Q: The target is a SAM-dependent methyltransferase from Geothrix, with this sequence: MTGHTPETLADPSRPPSVAFTLRPIGIVHQAPKKPVRPPKYFAPIQRATLELFRPYLPGLAGLYEGVELWVVTCHAPSGQVPADAWQGGDGVPGVFATTTVERPNPIEFLRARLVDIDRERGLLQVVGLDVEEGAALLDIRLATSPHHRLTRPGE

The starting minibinder is: METEITFIWPNRRYARLSGRSFLREAARTGIEVLSLTIRPADSDDEDDEDEDAESVLRIRYRV

Co-folded model of the target and the binder:
């Protein structure tokens, strides 16, 4: 019987830990809050600047103002995430059928609209993004429907 | 459960901004931060203050 090798992989004498290394492609800057303005003029638009680092600027080719983006960031996780919070059952959807921030990994997948690109500086102004100042930017992806494909403007 | 996240930033300034952001969010959500360190990527010398050096932000925390 050789059943002890798999249990060695789950060795209970080791403290449980999770470790991984990320190389962010940029960083998020929150725009300064506007001075007191009446809320009636609502464009309740959270503005942020995505600053991309120089090696990644060529990846901006094909993006243009007005597109919707998925913005992937890393942040501190939410507090308690009970093990059963990830599982569905008894009328509760599983975590993957939700958009909750309380997820197994501290990664947010956030929708935002691109309103300005400074390609030479790698500065993207986006609206609809509510993340902490200094959040690590991990990825940017076009967030169009499957029938809406990225095309070069003017072709 | 104890988690360790390591970020490799192009310079120390970004590492500090990221670390402050993590600490603010952790305080808001009740996460216990066990350690947060910033080191140059090629040095273990904690006295290295080269602001332009590639920098490693290492955070250990408990949920």
């Amino acid at each position: 019987m050789t059943g002890h090798t798999p249990e060695t992989l789950a060795d209970p004498s080791r403290p449980p830990s999770v470790a991984f290394t990320l190389r962010p492609i940029g960083i998020v800057h929150q725009a300064p809050k506007k001075p007191v303005r009446p809320p009636k003029y609502f464009a309740p638009i959270q503005r942020a600047t995505l600053e991309l680092f120089r090696p990644y600027l060529p990846g901006l080719a094909g993006l243009y103002e007005g597109v919707e983006l998925w913005v992937v960031t890393c942040h501190a996780p939410s507090g308690q995430v009970p093990a059963d919070a990830w599982q569905g059952g008894d009328g509760v959807p599983g975590v993957f059928a939700t958009t909750t921030v309380e997820r197994p990994n501290p990664i947010e997948f956030l929708r935002a609209r691109l309103v300005d690109i400074d390609r030479e500086r790698g500065l993207l102004q986006v609206v609809g993004l509510d993340v902490e100042e200094g959040a690590a930017l991990l990825d940017i992806r076009l967030a169009t429907s499957p029938h809406h494909r990225l095309t070069r403007p003017g072709e | 459960m104890e988690t360790e996240i390591t970020f490799i930033w192009p310079n120390r300034r970004y590492a500090r901004l990221s670390g402050r952001s993590f600490l603010r969010e952790a305080a808001r959500t009740g996460i216990e931060v066990l350690s947060l360190t910033i080191r140059p990527a090629d040095s273990d010398d904690e006295d290295d203050e080269d602001e332009d050096a590639e920098s490693v932000l290492r955070i250990r925390y408990r949920v």

A: All structures and binding outcomes here are computed predictions, not laboratory measurements.

Q: The first trial is E4V/F7K. Binder E4 makes backbone hydrogen bonds to target V18 and F20 and touches A19, while binder F7 rests against target L22, P24, C74 and A136. Is this variant predicted to be a better binder?

A: No, a far poorer one in the prediction, with no reliable bound pose. Burying a charged lysine in a nonpolar patch is a plausible cause, though E4V may contribute. The starting design remains the template, the best design so far.

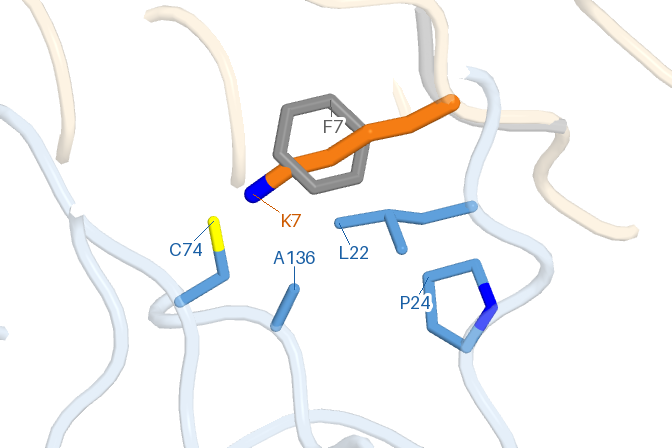
F7K, laid onto the template's pose, with the old side chain gray, the new one orange and target L22, P24, C74 and A136 blue. Each close-up shows one of several predicted models, with close polar atoms joined by dashes; the text follows the consensus of the predictions, so the two can differ.

Q: Y14K/E25M changes the binder's helix. Y14 touches target I27, E51 and F53 and hydrogen-bonds to E51; binder E25 meets target A76, near the like-charged E132. Is the predicted binding stronger or weaker?

A: Weaker in the model, so the template stays. The pose is uncertain, but losing tyrosine's ring and hydrogen bond may outweigh any relief of charge repulsion.

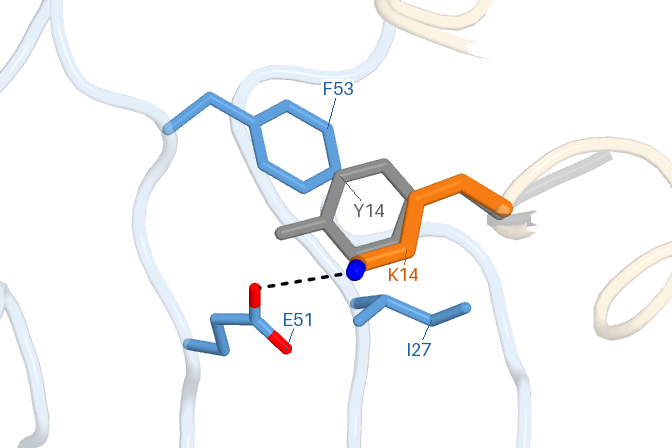
Y14K beside target I27, E51 and F53.

Q: F7L alone alters the strand residue facing target L22, P24, C74 and A136. Is it worth pursuing?

A: Yes, it is predicted to bind better and becomes the template. Leucine keeps target L22 and P24 but loses C74 and A136, and binder R24 loses its salt bridge to target E132. These contacts do not explain the gain.

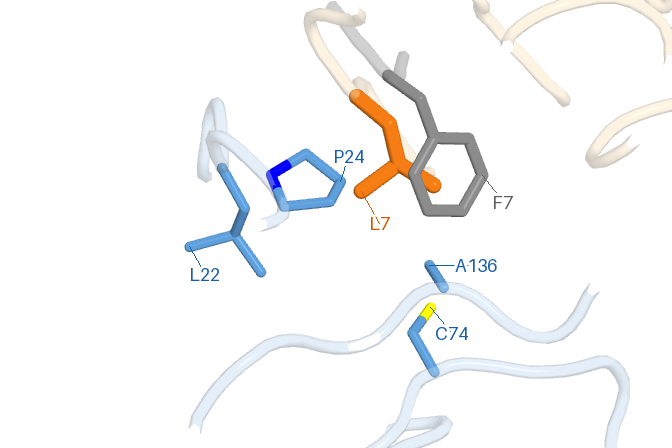
F7L among target L22, P24, C74 and A136.

Q: Next is E25R/I31V. Binder E25 lies against target A76 and E132, and I31, in a binder loop, grazes target P77 and G79. Good idea or bad?

A: Good idea: predicted affinity rises, and both changes carry forward. Binder R25 touches target H75, A76 and E132, hydrogen-bonds to the A76 backbone and forms a salt bridge with E108. Binder V31 settles against target P77. Removing a negative charge from an acidic neighborhood probably helps, though neither change is isolated.

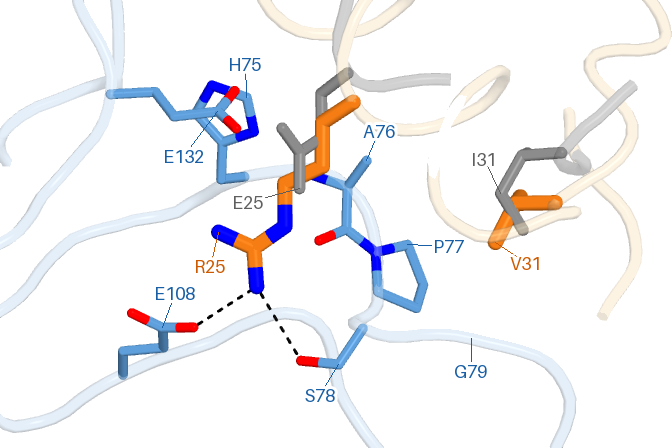
E25R/I31V with target H75, A76, P77, S78, G79, E108 and E132.

Q: Binder L7 touches target L22 and P24. Its neighbor I8 touches target T21 and R23 and pairs with the L22 backbone. How does L7D/I8H change predicted affinity?

A: Predicted affinity falls sharply, no dependable pose emerges, and both changes are dropped. Aspartate is costly to strip of water, so it probably suits this nonpolar patch badly; the histidine may add to the damage.

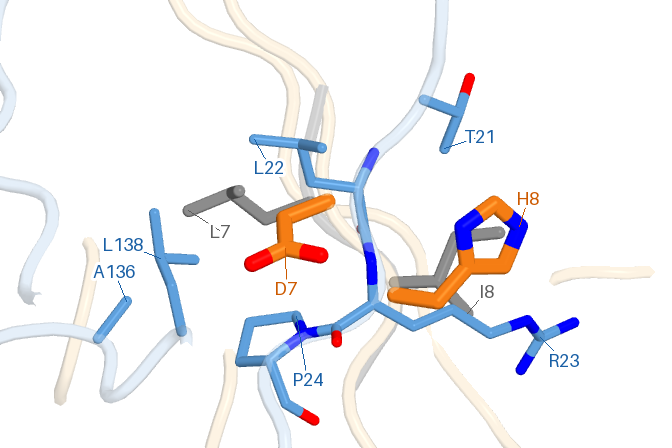
L7D/I8H, laid onto the template's pose, near target T21, L22, R23 and P24.

Q: On the binder's helix, S18 only brushes target I27 and G134, and F22 leans on target H75 and A76. Is S18H/F22W expected to be a better binder than the template?

A: Yes, it is the better binder in the model and becomes the template. Binder H18 fits against target H75, A135 and A136 and hydrogen-bonds to the G134 backbone. Binder W22 also reaches target P77, and binder R25 gains a salt bridge to target E132. The larger rings seem to fill spare room between helix and target.

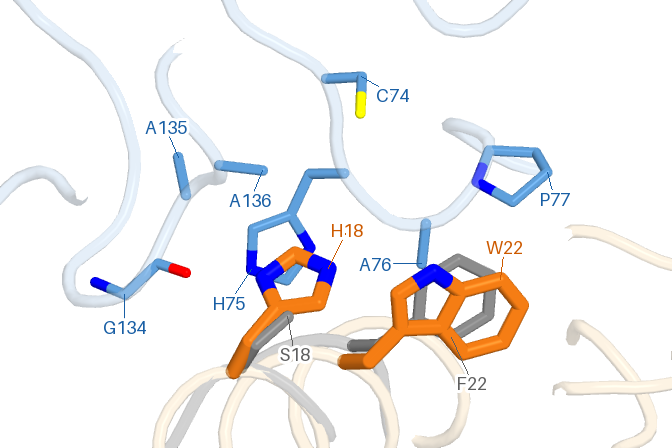
S18H/F22W facing target H75, A76, P77, G134, A135 and A136.

Q: In L7F/A41V, binder L7 starts against target L22 and P24, while loop residue A41 has no lasting target contact. Stronger or weaker in the prediction?

A: Neither; modelled binding is about equivalent, and the template stays. Binder F7 regains target C74 and A136, while binder V41 makes no stable contact. A wider footprint need not improve a design.

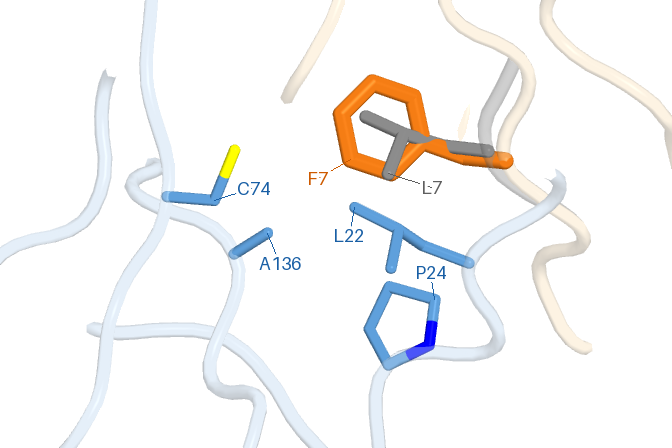
L7F against target L22, P24, C74 and A136.

Q: Is H18T/W22F worth pursuing? Binder H18 touches target H75, A135 and A136 and bonds to G134; binder W22 covers target H75, A76 and P77.

A: No, it is predicted to bind worse and is set aside. Binder T18 keeps the hydrogen bond but loses the packing, and binder F22 misses target P77. New contacts with target Q80 and V81 do not compensate, suggesting that bulk matters at one or both positions.

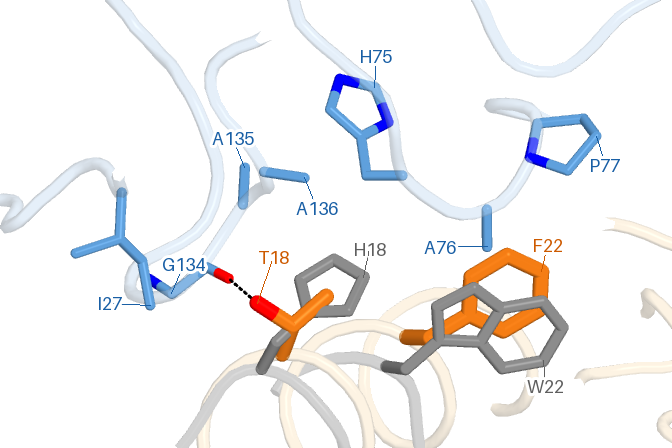
H18T/W22F with target H75, A76, P77, G134, A135 and A136.

Q: L7V/I8V shortens binder L7, on target L22 and P24, and binder I8, on target T21 and R23. Good idea or bad?

A: Bad idea; predicted binding drops, so the template stands. Both valines keep those partners, and the backbone bond to target L22 survives, though binder S21 loses its packing with target G134. Shorter side chains may fit the same surface less snugly.

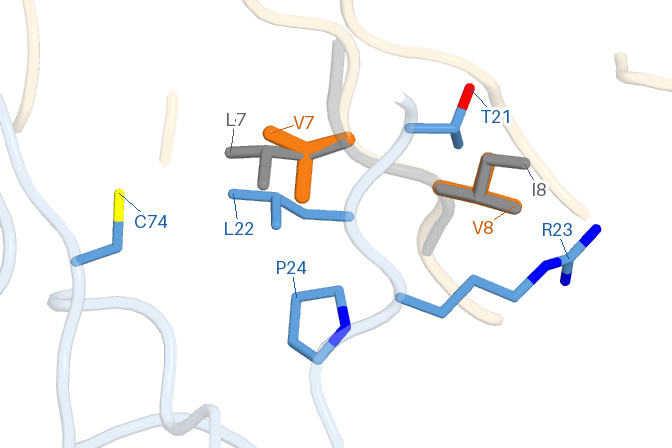
L7V/I8V beside target T21, L22, R23, P24 and C74.

Q: Binder E46 sits in a loop without persistent target contact. What does E46P do to predicted affinity?

A: Predicted affinity holds steady, and the change is not kept. Proline finds no stable partner either, and the loop apparently tolerates its stiffer backbone.

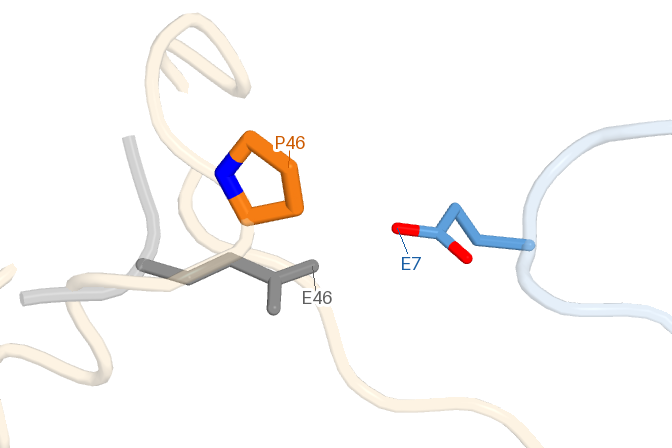
E46P, with the old binder laid onto the new pose and target E7 drawn.

Q: Next is L17F/R25H/A26M. Binder L17 touches target I27, and binder A26 skims target A76. Binder R25 lies along target H75, A76 and E132, with hydrogen bonds to A76 and S78 and a salt bridge to E132. Is this a better binder in the model?

A: No, it is predicted to be poorer and is discarded. Binder F17 adds target E133 and G134, while binder M26 has no regular partner. Binder H25 keeps the packing but trades arginine's polar contacts for hydrogen bonds to target E132 and the P77 backbone, and binder T29 loses its own bond to that backbone. The helix may sit less well, but no single change can be blamed.

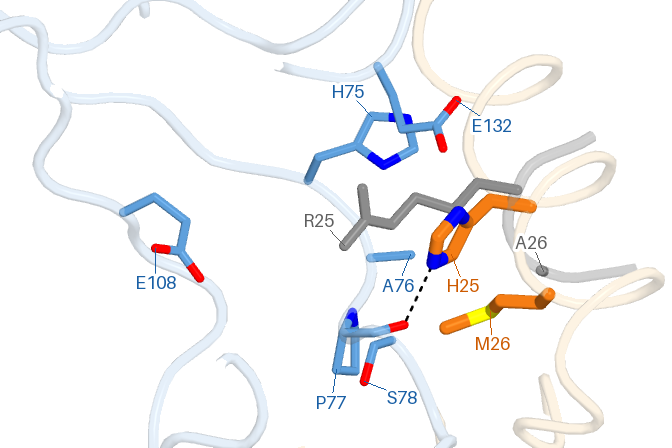
R25H/A26M near target H75, A76, P77, S78, E108 and E132.

Q: M1G/T3V/L7F changes the binder's first strand. M1 and T3 have no stable target contacts in the template, and L7 touches target L22 and P24. Is predicted binding stronger or weaker?

A: Stronger in the prediction, and all three changes enter the template. Binder G1 stays free, V3 meets target F20, and binder F7 adds target C74 and A136. Backbone hydrogen bonds form from binder E2 to target V18 and from binder E4 to target V18 and F20. Since L7F brings no gain alongside A41V, the likeliest contributor is V3, as valine favors strands and may steady the pairing.

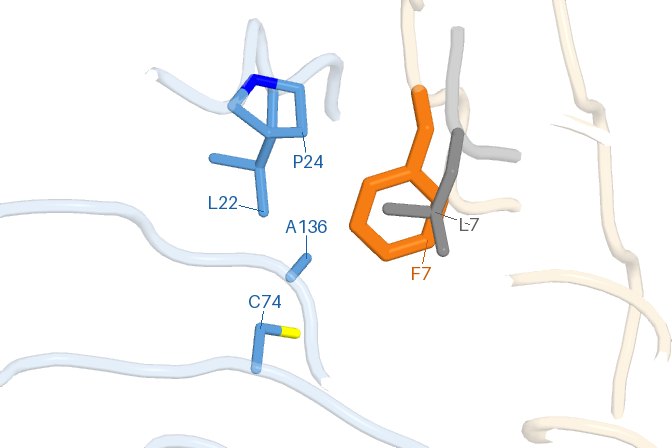
L7F with target L22, P24, C74 and A136.

Q: Binder V3 now rests on target F20. Is V3F worth pursuing?

A: No, it is expected to bind worse, so valine stays. Phenylalanine holds no lasting contact, and binder E2 and E4 lose their backbone bonds to the target. The ring probably fits poorly and loosens this end of the strand.

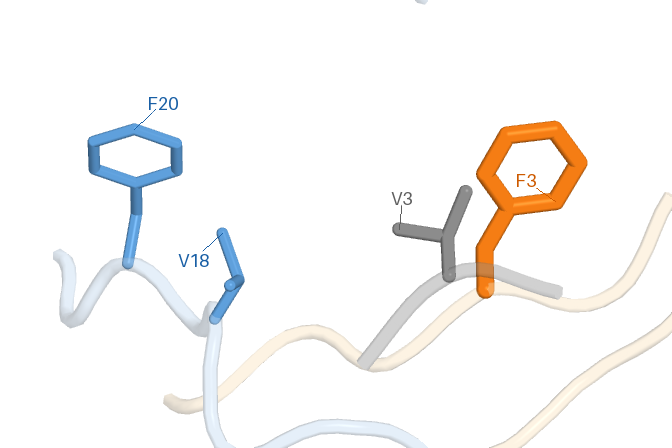
V3F beside target V18 and F20.

Q: E4R/F7L/Y61R: good idea or bad? Binder E4 pairs with target V18 and F20 and touches A19; binder F7 covers target L22, P24, C74 and A136. Y61, on the binder's third strand, leans on target P77.

A: Bad idea; predicted binding drops steeply, without a trustworthy pose, and nothing is kept. Leucine is tolerated at binder position 7 in earlier templates, so suspicion falls on one or both arginines.

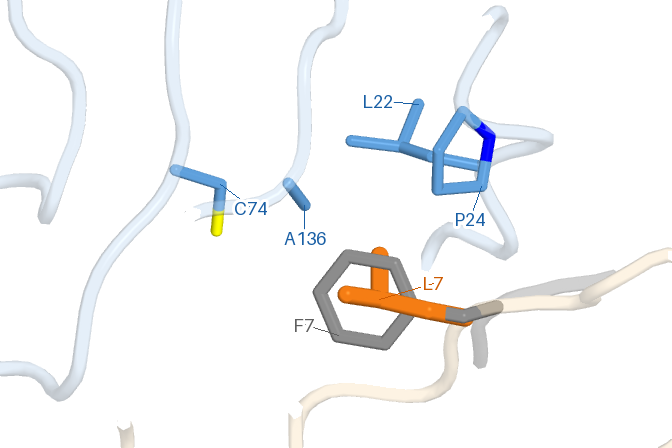
F7L near target L22, P24, C74 and A136.

Q: Binder E2 pairs backbone to backbone with target V18. Describe the change in predicted affinity from E2Q.

A: Predicted affinity stays about level, and the template keeps E2. Glutamine makes the same bond, presumably because it does not involve the side chain.

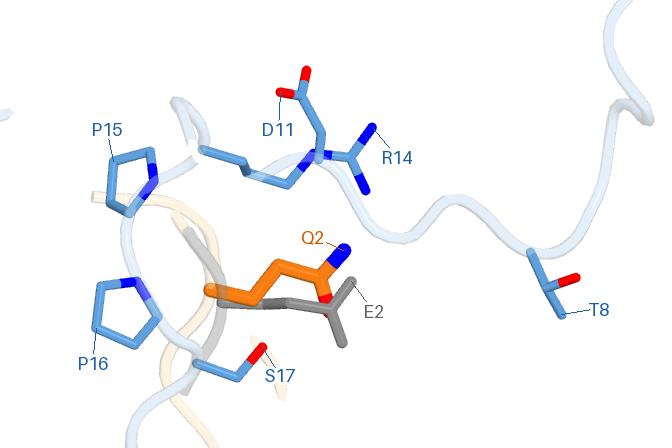
E2Q with target T8, D11, R14, P15, P16 and S17.

Q: Binder R25 touches target H75, A76 and E132, hydrogen-bonds to A76 and S78, and forms salt bridges with E108 and E132. Is R25V predicted to be a better binder?

A: No, the two are predicted to be on par, and arginine stays. Valine keeps the packing without any of those polar bonds. The earlier E25R/I31V gain may therefore owe more to removing glutamate, or to I31V, than to salt bridges.

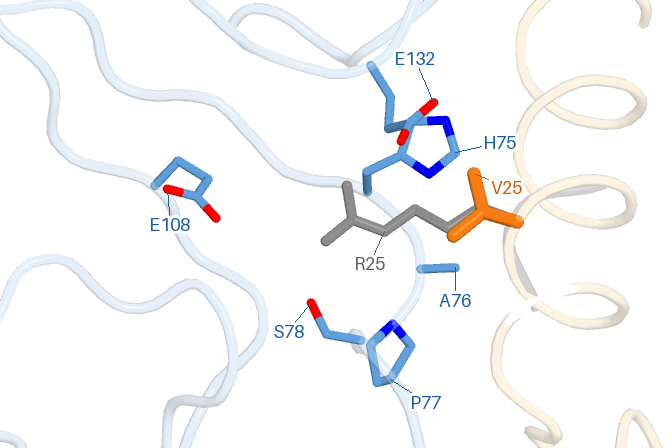
R25V among target H75, A76, P77, S78, E108 and E132.

Q: Consider I5W/I8V/R25S. Binder I5 sits on target F20, binder I8 on target T21 and R23, and binder R25 has the contacts just described. Stronger or weaker in the model?

A: Far weaker by prediction, so the template holds. Binder W5 leaves target F20 for L22, C74, N105, P106 and I107, and binder E2 and E4 lose their bonds to target V18. Binder V8 keeps its partners, while S25 hardly reaches the target. Tryptophan may pry the strand out of place, with both smaller residues possibly adding to the loss.

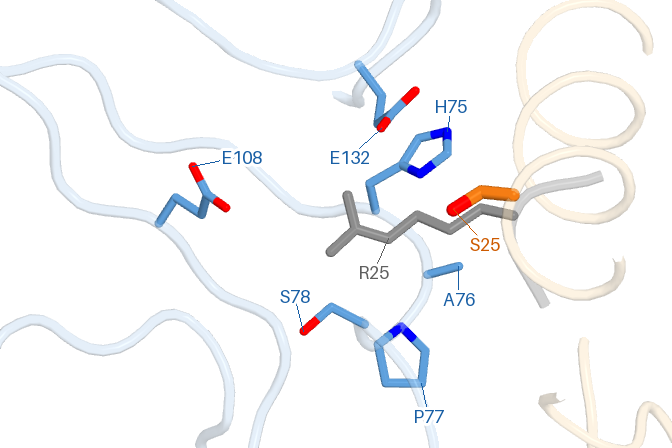
R25S facing target H75, A76, P77, S78, E108 and E132.

Q: Is Y14A/R25Q/A27E worth pursuing? Binder Y14 engages target I27, E51 and F53; binder R25 engages target H75, A76, S78, E108 and E132; binder A27 has no regular partner.

A: No, modelled binding is worse, and the template stays. Binder A14 retains only target F53. Binder Q25 touches and hydrogen-bonds to target H75 and A76, and binder E27 remains free. Given that position 25 tolerates valine, losing the tyrosine is the likeliest cause, despite a new salt bridge from binder R13 to target E51.

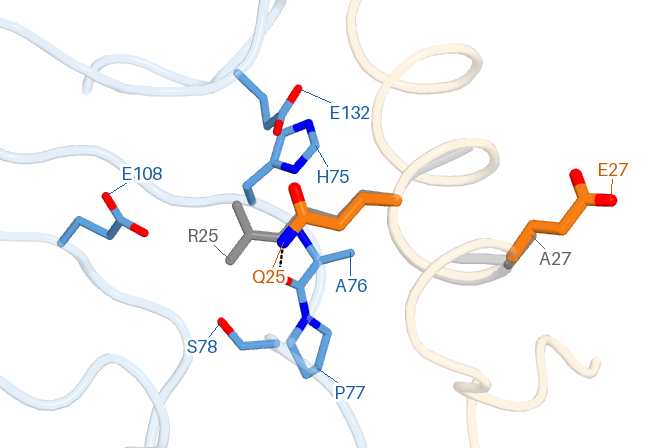
R25Q/A27E with target H75, A76, P77, S78, E108 and E132.

Q: Binder E4 pairs with target V18 and F20, binder A26 grazes target A76, and binder Y61 rests on target P77. Is E4L/A26G/Y61S a good idea or a bad one?

A: A bad one; predicted binding falls heavily, no convincing pose appears, and the changes are dropped. Glycine may destabilize the helix, and serine cannot supply tyrosine's ring. Every variant replacing binder E4 also fares far worse, although none changes it alone.

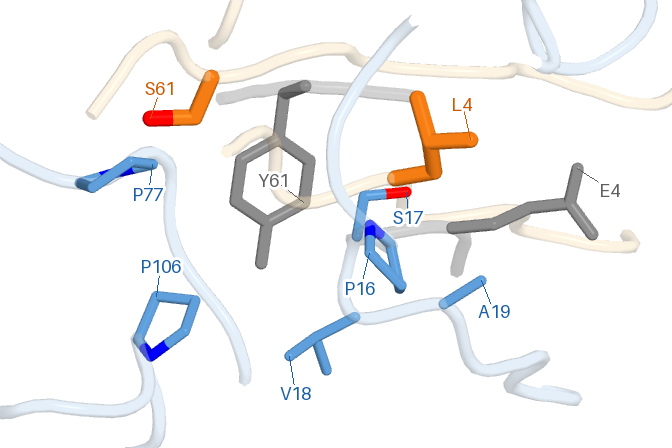
E4L/Y61S near target P16, S17, V18, A19, P77 and P106.

Q: Which design is best overall?

A: The one carrying M1G/T3V/S18H/F22W/E25R/I31V, with position 7 back at phenylalanine. It is predicted to bind far better than the start, with a confidently modelled interface. Its sequence is: GEVEITFIWPNRRYARLHGRSWLRRAARTGVEVLSLTIRPADSDDEDDEDEDAESVLRIRYRV

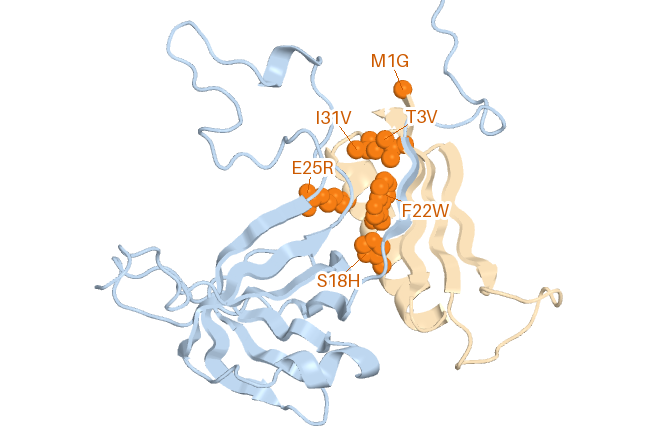
The whole final complex, with the target pale blue, the binder pale orange and side chains that differ from the start as orange spheres.

Q: What does this target want from a binder?

A: The predictions favor a strand, binder positions 2 to 8, whose backbone pairs with target V18, F20 and L22. Along it they favor valine over phenylalanine at 3, and leucine or phenylalanine at 7. Isoleucines at 5 and 8 and glutamate at 4 look worth keeping, although that evidence comes from combined changes.

On the helix, they favor binder Y14 against target I27, E51 and F53, and the pair H18 and W22 against the target's H75 to P77 and G134 to A136. Binder position 25 accepts arginine or valine, so packing without a negative charge appears sufficient. Binder V31 and Y61 offer nonpolar surface to target P77, and binder W9, never varied, spans target P24, I27, F53 and A136.

Changes at binder loop positions 41 and 46 show no benefit. The predictions argue against a charge at binder position 7, bulky rings at 3 or 5, shrinking 7 and 8 or 18 and 22 together, and giving up the tyrosines at 14 and 61.